Client: A tryptophan sits on a strand at the binding site of my target, small ribosomal subunit protein uS11c, and I have a helical minibinder designed to lie against it.

The target sequence: MVQKIKTKKDKRIIPLGVVHIQSTFNNTIVTISDIKGDTLSWASAGSTGFKGARKSTPFAAQTAAEKAALDAVNLGLKKVEIVVKGQGSGRETAIRSIQGAGLEIISIKDITPVPHNGCRPPKRRRV

The starting binder: GFSPEEKRETRSTIRSIGRELKDARRNGESPRAYIDALEDMREMLEETGETEFAPLFQEAFNQ

Predicted complex (target, then binder):
């Protein structure tokens, strides 16, 4: 039998964590940490198998968020605050996937930065 | 930029993926998903102008 053993420190129930959704025009990355900032789980569009322009789709974001959330639930995570950065097309879908995986969302905070000198990110996409 | 909290979380995530990559190689498992995640993170950080994490990526990939 092949064993993949987590450290003994990972056996605890984790009552509260933070989901970081980083969504850009090109990609979505979801990471989940405890309140100390220690990473519990992670997924990205690329790590779940999407390539090129498909990394920017809502479906890629859903898949990444679901993967990260399920891994965190298996580690004992119960409740999360969601911190969203960026305006990629999949940010709302990712949030729904976090809830659908069984995590209780306590709050959602948008920390998307304001561009320097008032310049905006491009809103039009070639794809 | 990144807040001190964002930087700490980012470093923790890069190190976590790097450790799992090392374990995957040691156990004969495919490293592909871990490499793809590290590449995605590196690209996203470069898009935002954050260069301070480059040594951590170098360390993680060298596992």
């Amino acid at each position: 039998m092949v064993q993949k053993i987590k450290t003994k420190k990972d056996k605890r129930i984790i009552p509260l964590g933070v989901v970081h959704i980083q969504s850009t025009f090109n990609n979505t990355i979801v990471t989940i940490s405890d309140i100390k900032g220690d990473t519990l789980s992670w997924a990205s569009a690329g790590s779940t198998g999407f390539k090129g322009a498909r990394k920017s789709t809502p479906f890629a974001a859903q898949t990444a968020a679901e993967k990260a959330a399920l891994d965190a639930v298996n580690l004992g995570l119960k409740k999360v605050e969601i911190v969203v950065k960026g305006q990629g097309s999949g940010r709302e879908t990712a949030i729904r996937s976090i809830q659908g995986a069984g995590l209780e969302i306590i709050s959602i905070k948008d920390i998307t930065p304001v561009p320097h000198n008032g310049c905006r990110p491009p809103k039009r996409r070639r794809v | 930029g990144f807040s001190p909290e964002e930087k700490r979380e980012t470093r923790s995530t890069i190190r976590s993926i790097g450790r799992e990559l090392k374990d995957a190689r040691r156990n004969g498992e495919s490293p592909r998903a871990y490499i793809d995640a590290l590449e995605d993170m590196r690209e996203m950080l470069e898009e935002t102008g954050e260069t301070e994490f480059a040594p951590l990526f170098q360390e993680a990939f060298n596992q």

How do they meet?

Consultant: That tryptophan is the target's W42, flanked by the binder's first two helices. Helix 1 also reaches target H20, T39 and K85, while helix 2 covers target N27, I29, S44 and K55. All structures and binding effects here are computed, not measured. Each variant is compared with the baseline, the best design up to that point.

Client: Imagine a version that differs only by I17L. How would its affinity compare?

Consultant: Its predicted affinity is far lower. I17, in helix 1, rests against target W42, and with leucine the binder has no reliable placement. The two side chains are the same size, so branching may matter.

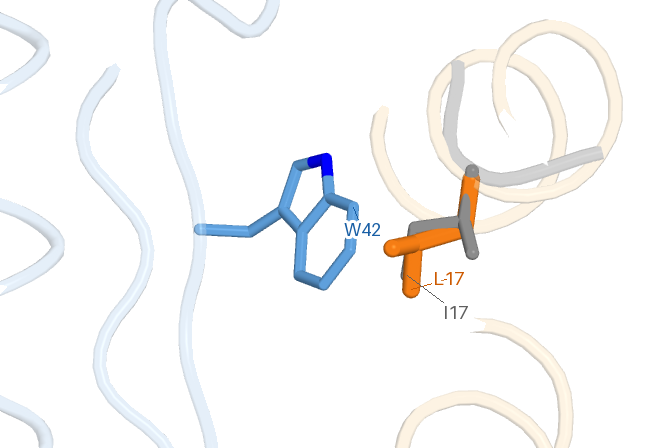
I17L beside target W42, overlaid on the earlier design's pose, with the old side chain gray, the new one orange and target residues blue. These views use one predicted model apiece and draw its polar contacts as dashes; the text goes by what most predictions agree on, which may be fewer bonds.

Client: How would A37G change the binder's engagement with the target?

Consultant: It is predicted to strengthen engagement, so G37 enters the baseline. The alanine in helix 2 presses on target W42, whereas glycine only grazes W42, S44 and S47. Glycine usually costs helix stability, but losing the methyl may let this helix settle more comfortably.

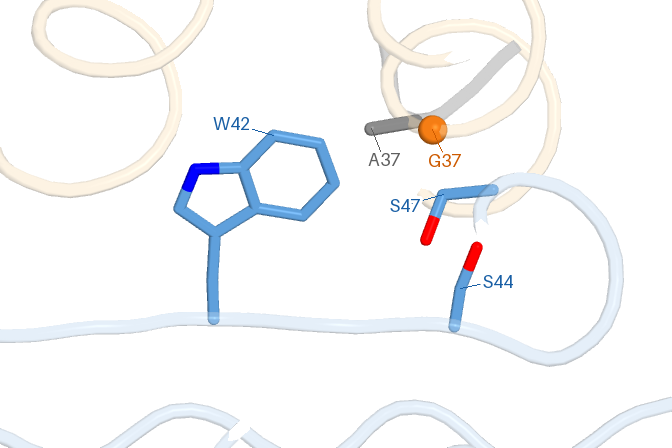
A37G with target W42, S44 and S47.

Client: Is combining I17L, R19E, G37A and D40E harmful or helpful?

Consultant: Very harmful, by prediction, and no dependable pose emerges. In the baseline, helix 2's D40 hydrogen-bonds to target N27, S44 and the G46 backbone, and forms a salt bridge with K55. Lengthening it could upset that network, but the variant also repeats I17L and undoes the glycine. Binder R19 has no steady contact to lose.

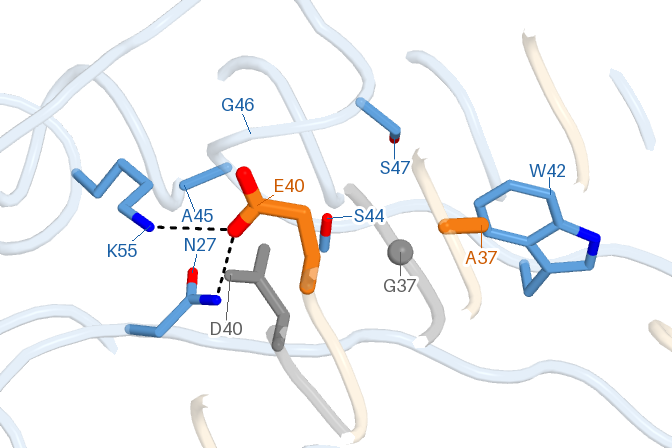
D40E and G37A with target N27, W42, S44, G46 and K55.

Client: How would affinity compare with G1S, E6K, D36E and D40S?

Consultant: It is computed to be much lower, with the placement uncertain. Binder G1 only brushes target K85, but E6, D36 and D40 pair with target K85, K51 and K55 respectively. Reversing one of those charges and removing another is a plausible cause.

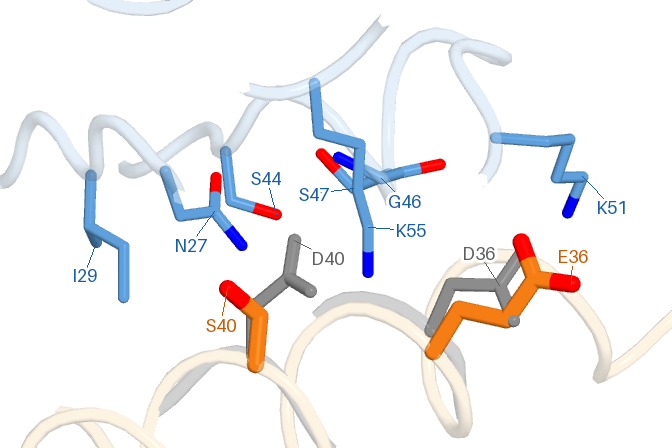
D40S and D36E overlaid on the earlier pose, with target N27, S44, K51 and K55.

Client: What does E6K alone do to engagement?

Consultant: It sharply weakens predicted engagement and leaves no trustworthy pose. E6, in helix 1, forms a salt bridge with target K85 and leans on I111. Lysine probably turns that attraction into repulsion.

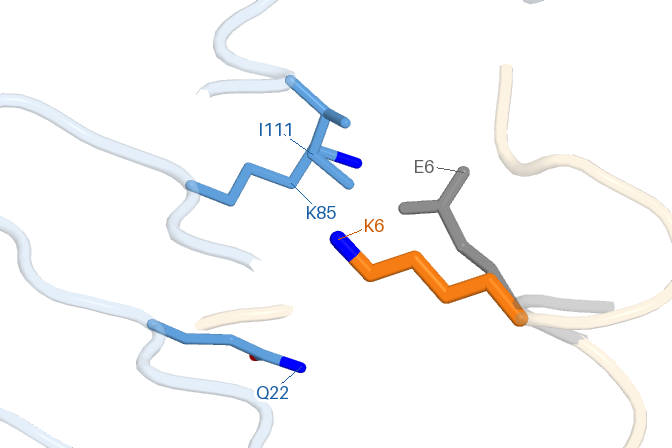
E6K overlaid on the earlier pose, with target Q22, K85 and I111.

Client: Do I17L, E20Q, D23E and D36S together help or harm?

Consultant: They are predicted to do considerable harm. Binder L17 and Q20 still contact target W42, and position 23 stays off the interface. Binder S36 keeps target G46 but loses the K51 salt bridge, while S12 and T13 each give up a contact with target T39. I17L is a suspect, given its result alone, but the effects cannot be separated.

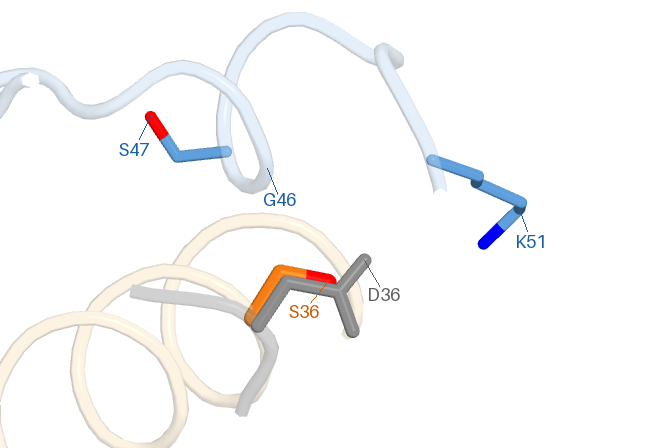
D36S with target G46, S47 and K51.

Client: Suppose the only mutation is E5D. Where does affinity land?

Consultant: Modelled affinity is roughly unchanged, so E5 stays. Neither acid at this helix 1 position makes a lasting contact with the target.

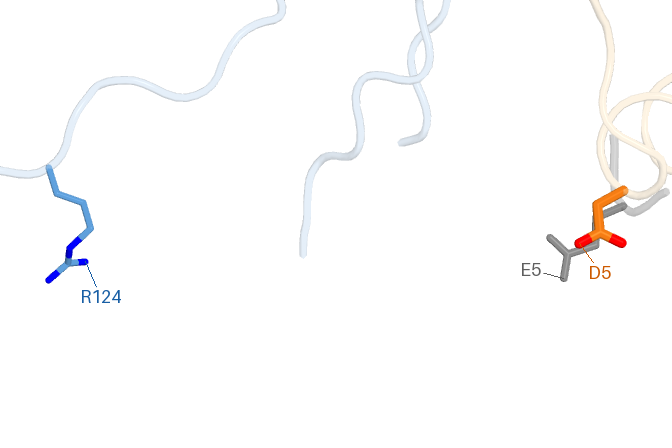
E5D with target R124.

Client: Would R19Y alter engagement?

Consultant: It leaves predicted engagement about the same and is not kept. Neither arginine nor tyrosine holds on to the target from this spot on helix 1, which may explain the tolerance.

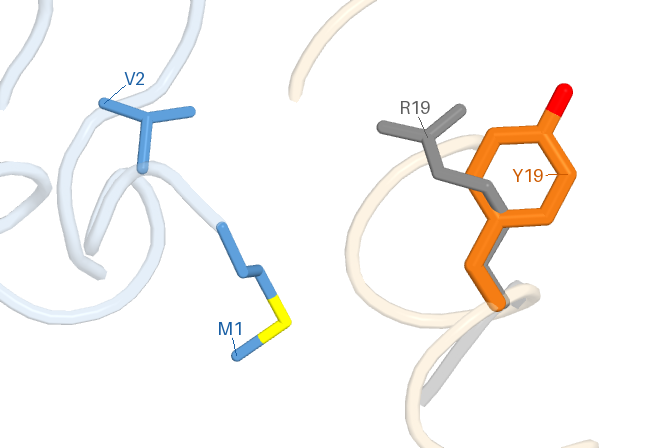
R19Y with target M1 and V2.

Client: Is the set S3T, E9M, D36T and E47D harmful or helpful?

Consultant: Neither, the predictions suggest, and the baseline stands. Binder M9 gives up a hydrogen bond to target H20 but lies against H20 and T31. Binder T36 trades the salt bridge to target K51 for contact with S47, and the shorter D47 hardly reaches target N26, which E47 hydrogen-bonds. Position 3 stays clear. Gains and losses may cancel.

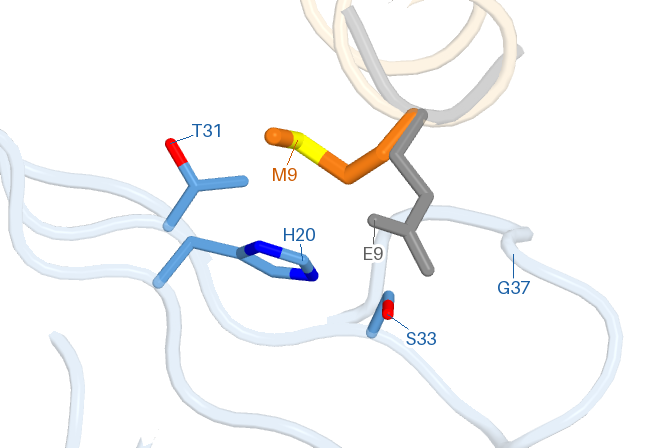
E9M with target H20, T31, S33 and G37.

Client: Picture the baseline with just I17Y. How does its affinity compare?

Consultant: It is expected to be far lower. The tyrosine still lies against target W42 and even hydrogen-bonds to its backbone, so the contacts don't explain the drop. Together with I17L, it suggests that isoleucine's particular shape suits this position.

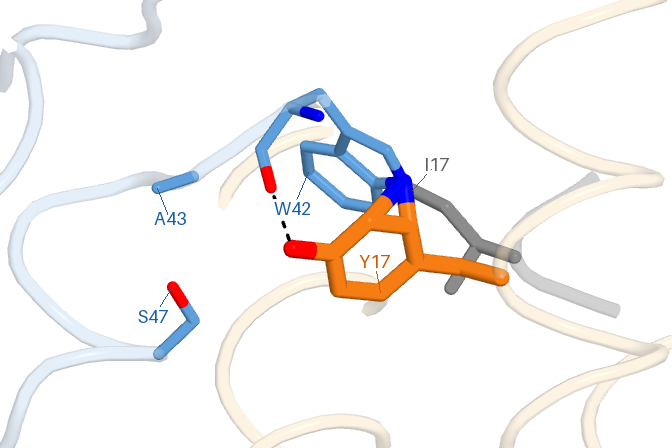
I17Y with target W42, A43 and S47.

Client: How would T48F change engagement?

Consultant: It strengthens modelled engagement and joins the baseline. T48, in helix 2, has no stable contact, whereas phenylalanine reaches target T24, K85 and G86. Nearby, binder M44 gains target T28, and binder E47 adds a hydrogen bond to target T24. The ring likely extends the interface by covering surface that threonine cannot reach.

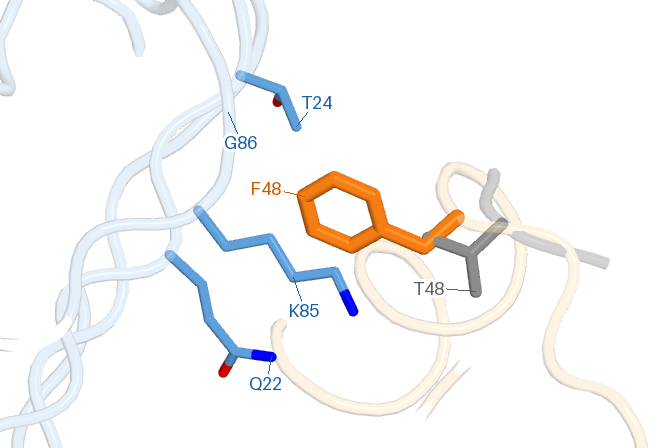
T48F with target Q22, T24, K85 and G86.

Client: Is E20V harmful or helpful?

Consultant: Strongly harmful, as computed. E20, in helix 1, lies against target W42 and hydrogen-bonds to it, and valine does neither. Binder E9 and T13 also lose packing against target H20 and T39. The position seems to need reach and a polar tip.

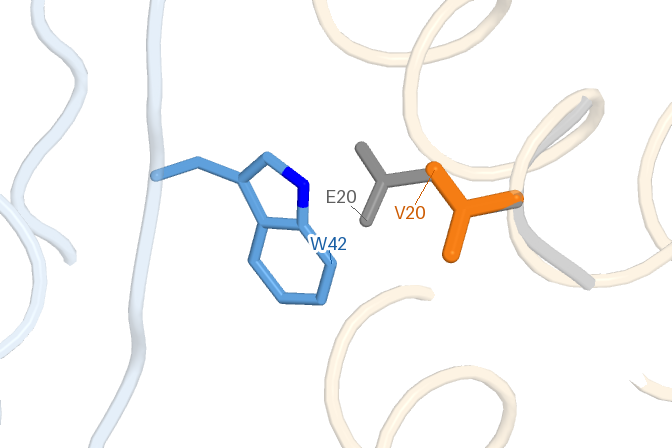
E20V with target W42.

Client: What affinity would a variant with E9L, T13Q, D40T and M41W have?

Consultant: Far lower than the baseline's, by prediction, with no convincing pose. Four contact positions change at once: binder E9 meets target H20, T13 sits on target T31 and T39, D40 holds its polar network, and M41 touches target I29. Larger residues at 13 and 41 might crowd the strands, but no single mutation can be blamed.

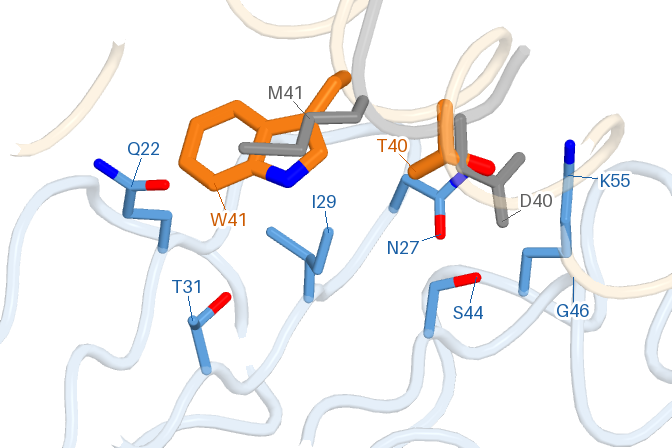
D40T and M41W with target N27, I29, S44 and K55.

Client: How does D40E by itself affect engagement?

Consultant: It greatly weakens computed engagement. Glutamate keeps the hydrogen bonds and the salt bridge to target K55, but its packing moves from target N27, I29 and S44 to G46. Binder D36 and E47 lose packing too. The extra methylene apparently spoils a close fit, even with the charge preserved.

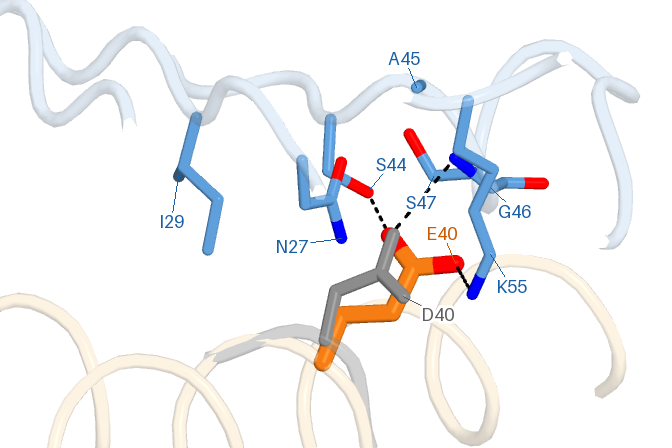
D40E with target N27, I29, S44, G46 and K55.

Client: Would S12H, I17F, E20V and D40T help or harm?

Consultant: They harm predicted binding severely, and the binder finds no settled position. The mutations replace S12, which hydrogen-bonds to target T39, along with two partners of target W42 and the D40 carboxylate. E20V is costly even alone, so this says little about the others.

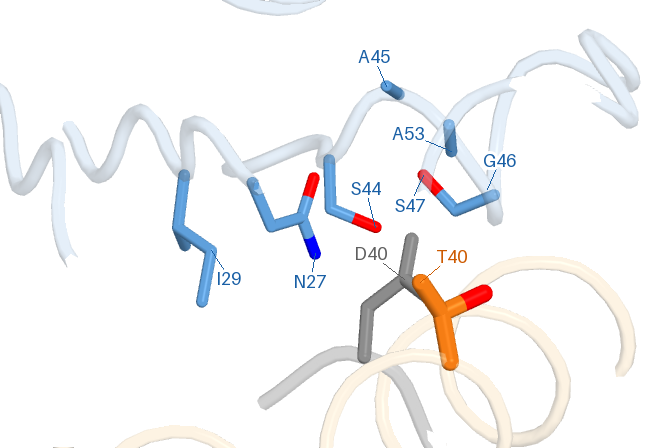
D40T with target N27, I29, S44 and G46.

Client: Imagine changing only E9V. How would affinity compare?

Consultant: Predicted affinity is higher, and V9 is carried forward. Valine loses the hydrogen bond to target H20 but nestles against H20, G37 and now S33. Along helix 1, T13 gains target W42 as S16 eases off target T39. A compact nonpolar group may suit this patch because it is cheaper to bury than a charge.

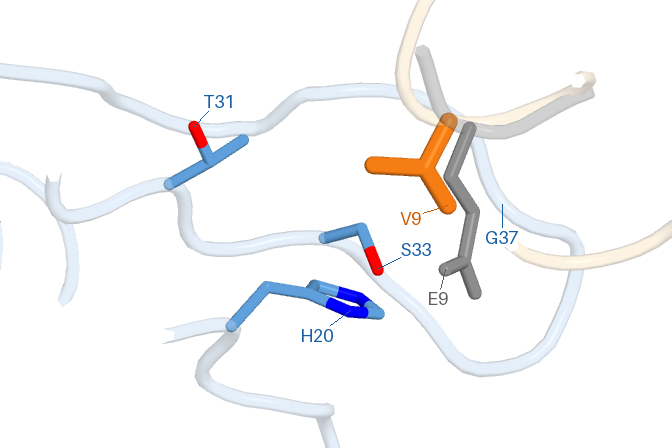
E9V with target H20, T31, S33 and G37.

Client: What do S16M, E20Q, A33E and F57L do to engagement?

Consultant: They are predicted to strengthen it, and all four enter the baseline. Binder M16 lies across target T39 and L40, where serine only skims T39. In helix 2, E33 keeps alanine's contact with target S47 and adds a salt bridge to K67. Binder Q20 retains the hydrogen bond to target W42, and position 57, in helix 3, stays off the interface. Elsewhere, binder E43 pairs with target K55, while M41 loses target I29. The added packing and charge pairs could both contribute, but neither is isolated.

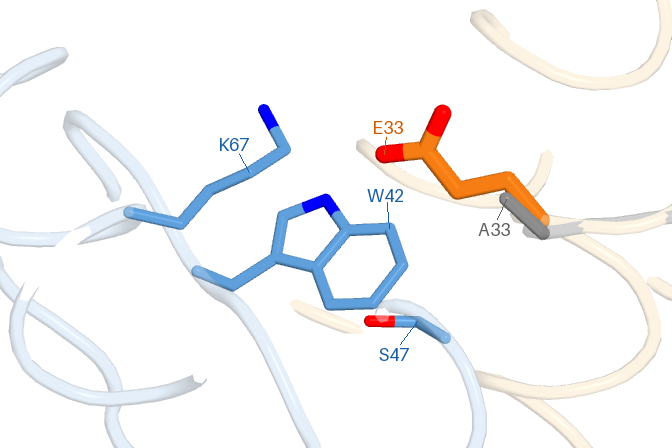
A33E with target W42, S47 and K67.

Client: Are E6P, Y34E, G37S and D40Q harmful or helpful together?

Consultant: Markedly harmful, in the prediction. Binder P6 and Q40 lose the salt bridges to target K85 and K55, and E33 lets go of target K67. Binder E34 lacks the tyrosine's contact with target W42, while S37 now presses on that residue. The lost charge pairs probably matter, and proline may also disturb helix 1.

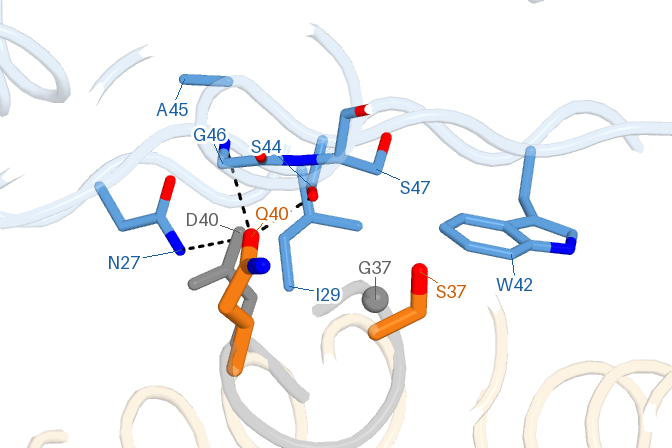
D40Q and G37S with target N27, W42, S44 and G46.

Client: And if the sole difference is D40N, how does affinity compare?

Consultant: It is modelled as far lower. Asparagine is close to aspartate in size and keeps hydrogen bonds to target S44 and the G46 backbone, but loses N27 and the K55 salt bridge. Read alongside D40E, this implies that both charge and length count.

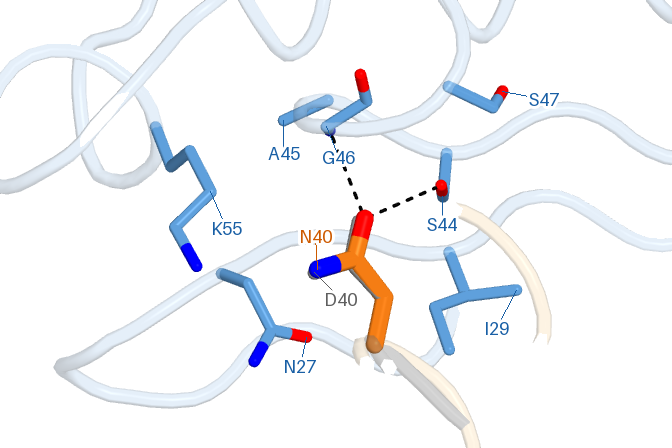
D40N with target N27, I29, S44, G46 and K55.

Client: Which design comes out best overall?

Consultant: The one carrying E9V, S16M, E20Q, A33E, A37G, T48F and F57L. It ranks far above the start in predicted binding, and its interface is modelled with confidence.

Its sequence: GFSPEEKRVTRSTIRMIGRQLKDARRNGESPREYIDGLEDMREMLEEFGETEFAPLLQEAFNQ

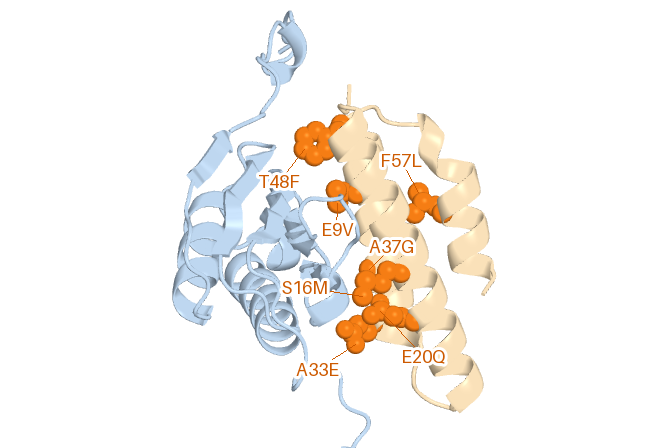
The final complex, with the target pale blue, the binder pale orange and side chains that differ from the start as orange spheres.

Client: So what does this target want from a binder?

Consultant: The predictions favor two acidic anchors on the binder: a short aspartate at 40 for target N27, S44, G46 and K55, and glutamate at 6 for target K85. Around target W42, they favor isoleucine at 17, glycine at 37 and a long hydrogen-bonding side chain, glutamate or glutamine, at 20. Nonpolar packing pays off with valine at 9, against target H20, and phenylalanine at 48, against target T24, K85 and G86.

Binder M16 and E33 are supported only as part of a group, and S12, T13, Y34, M44 and E47 supply contacts whose separate worth is untested. Binder positions 5 and 19 tolerate the mutations tried. The predictions argue against a positive charge at 6, leucine or tyrosine at 17, valine at 20, and lengthening or neutralizing D40, however conservative the mutation looks.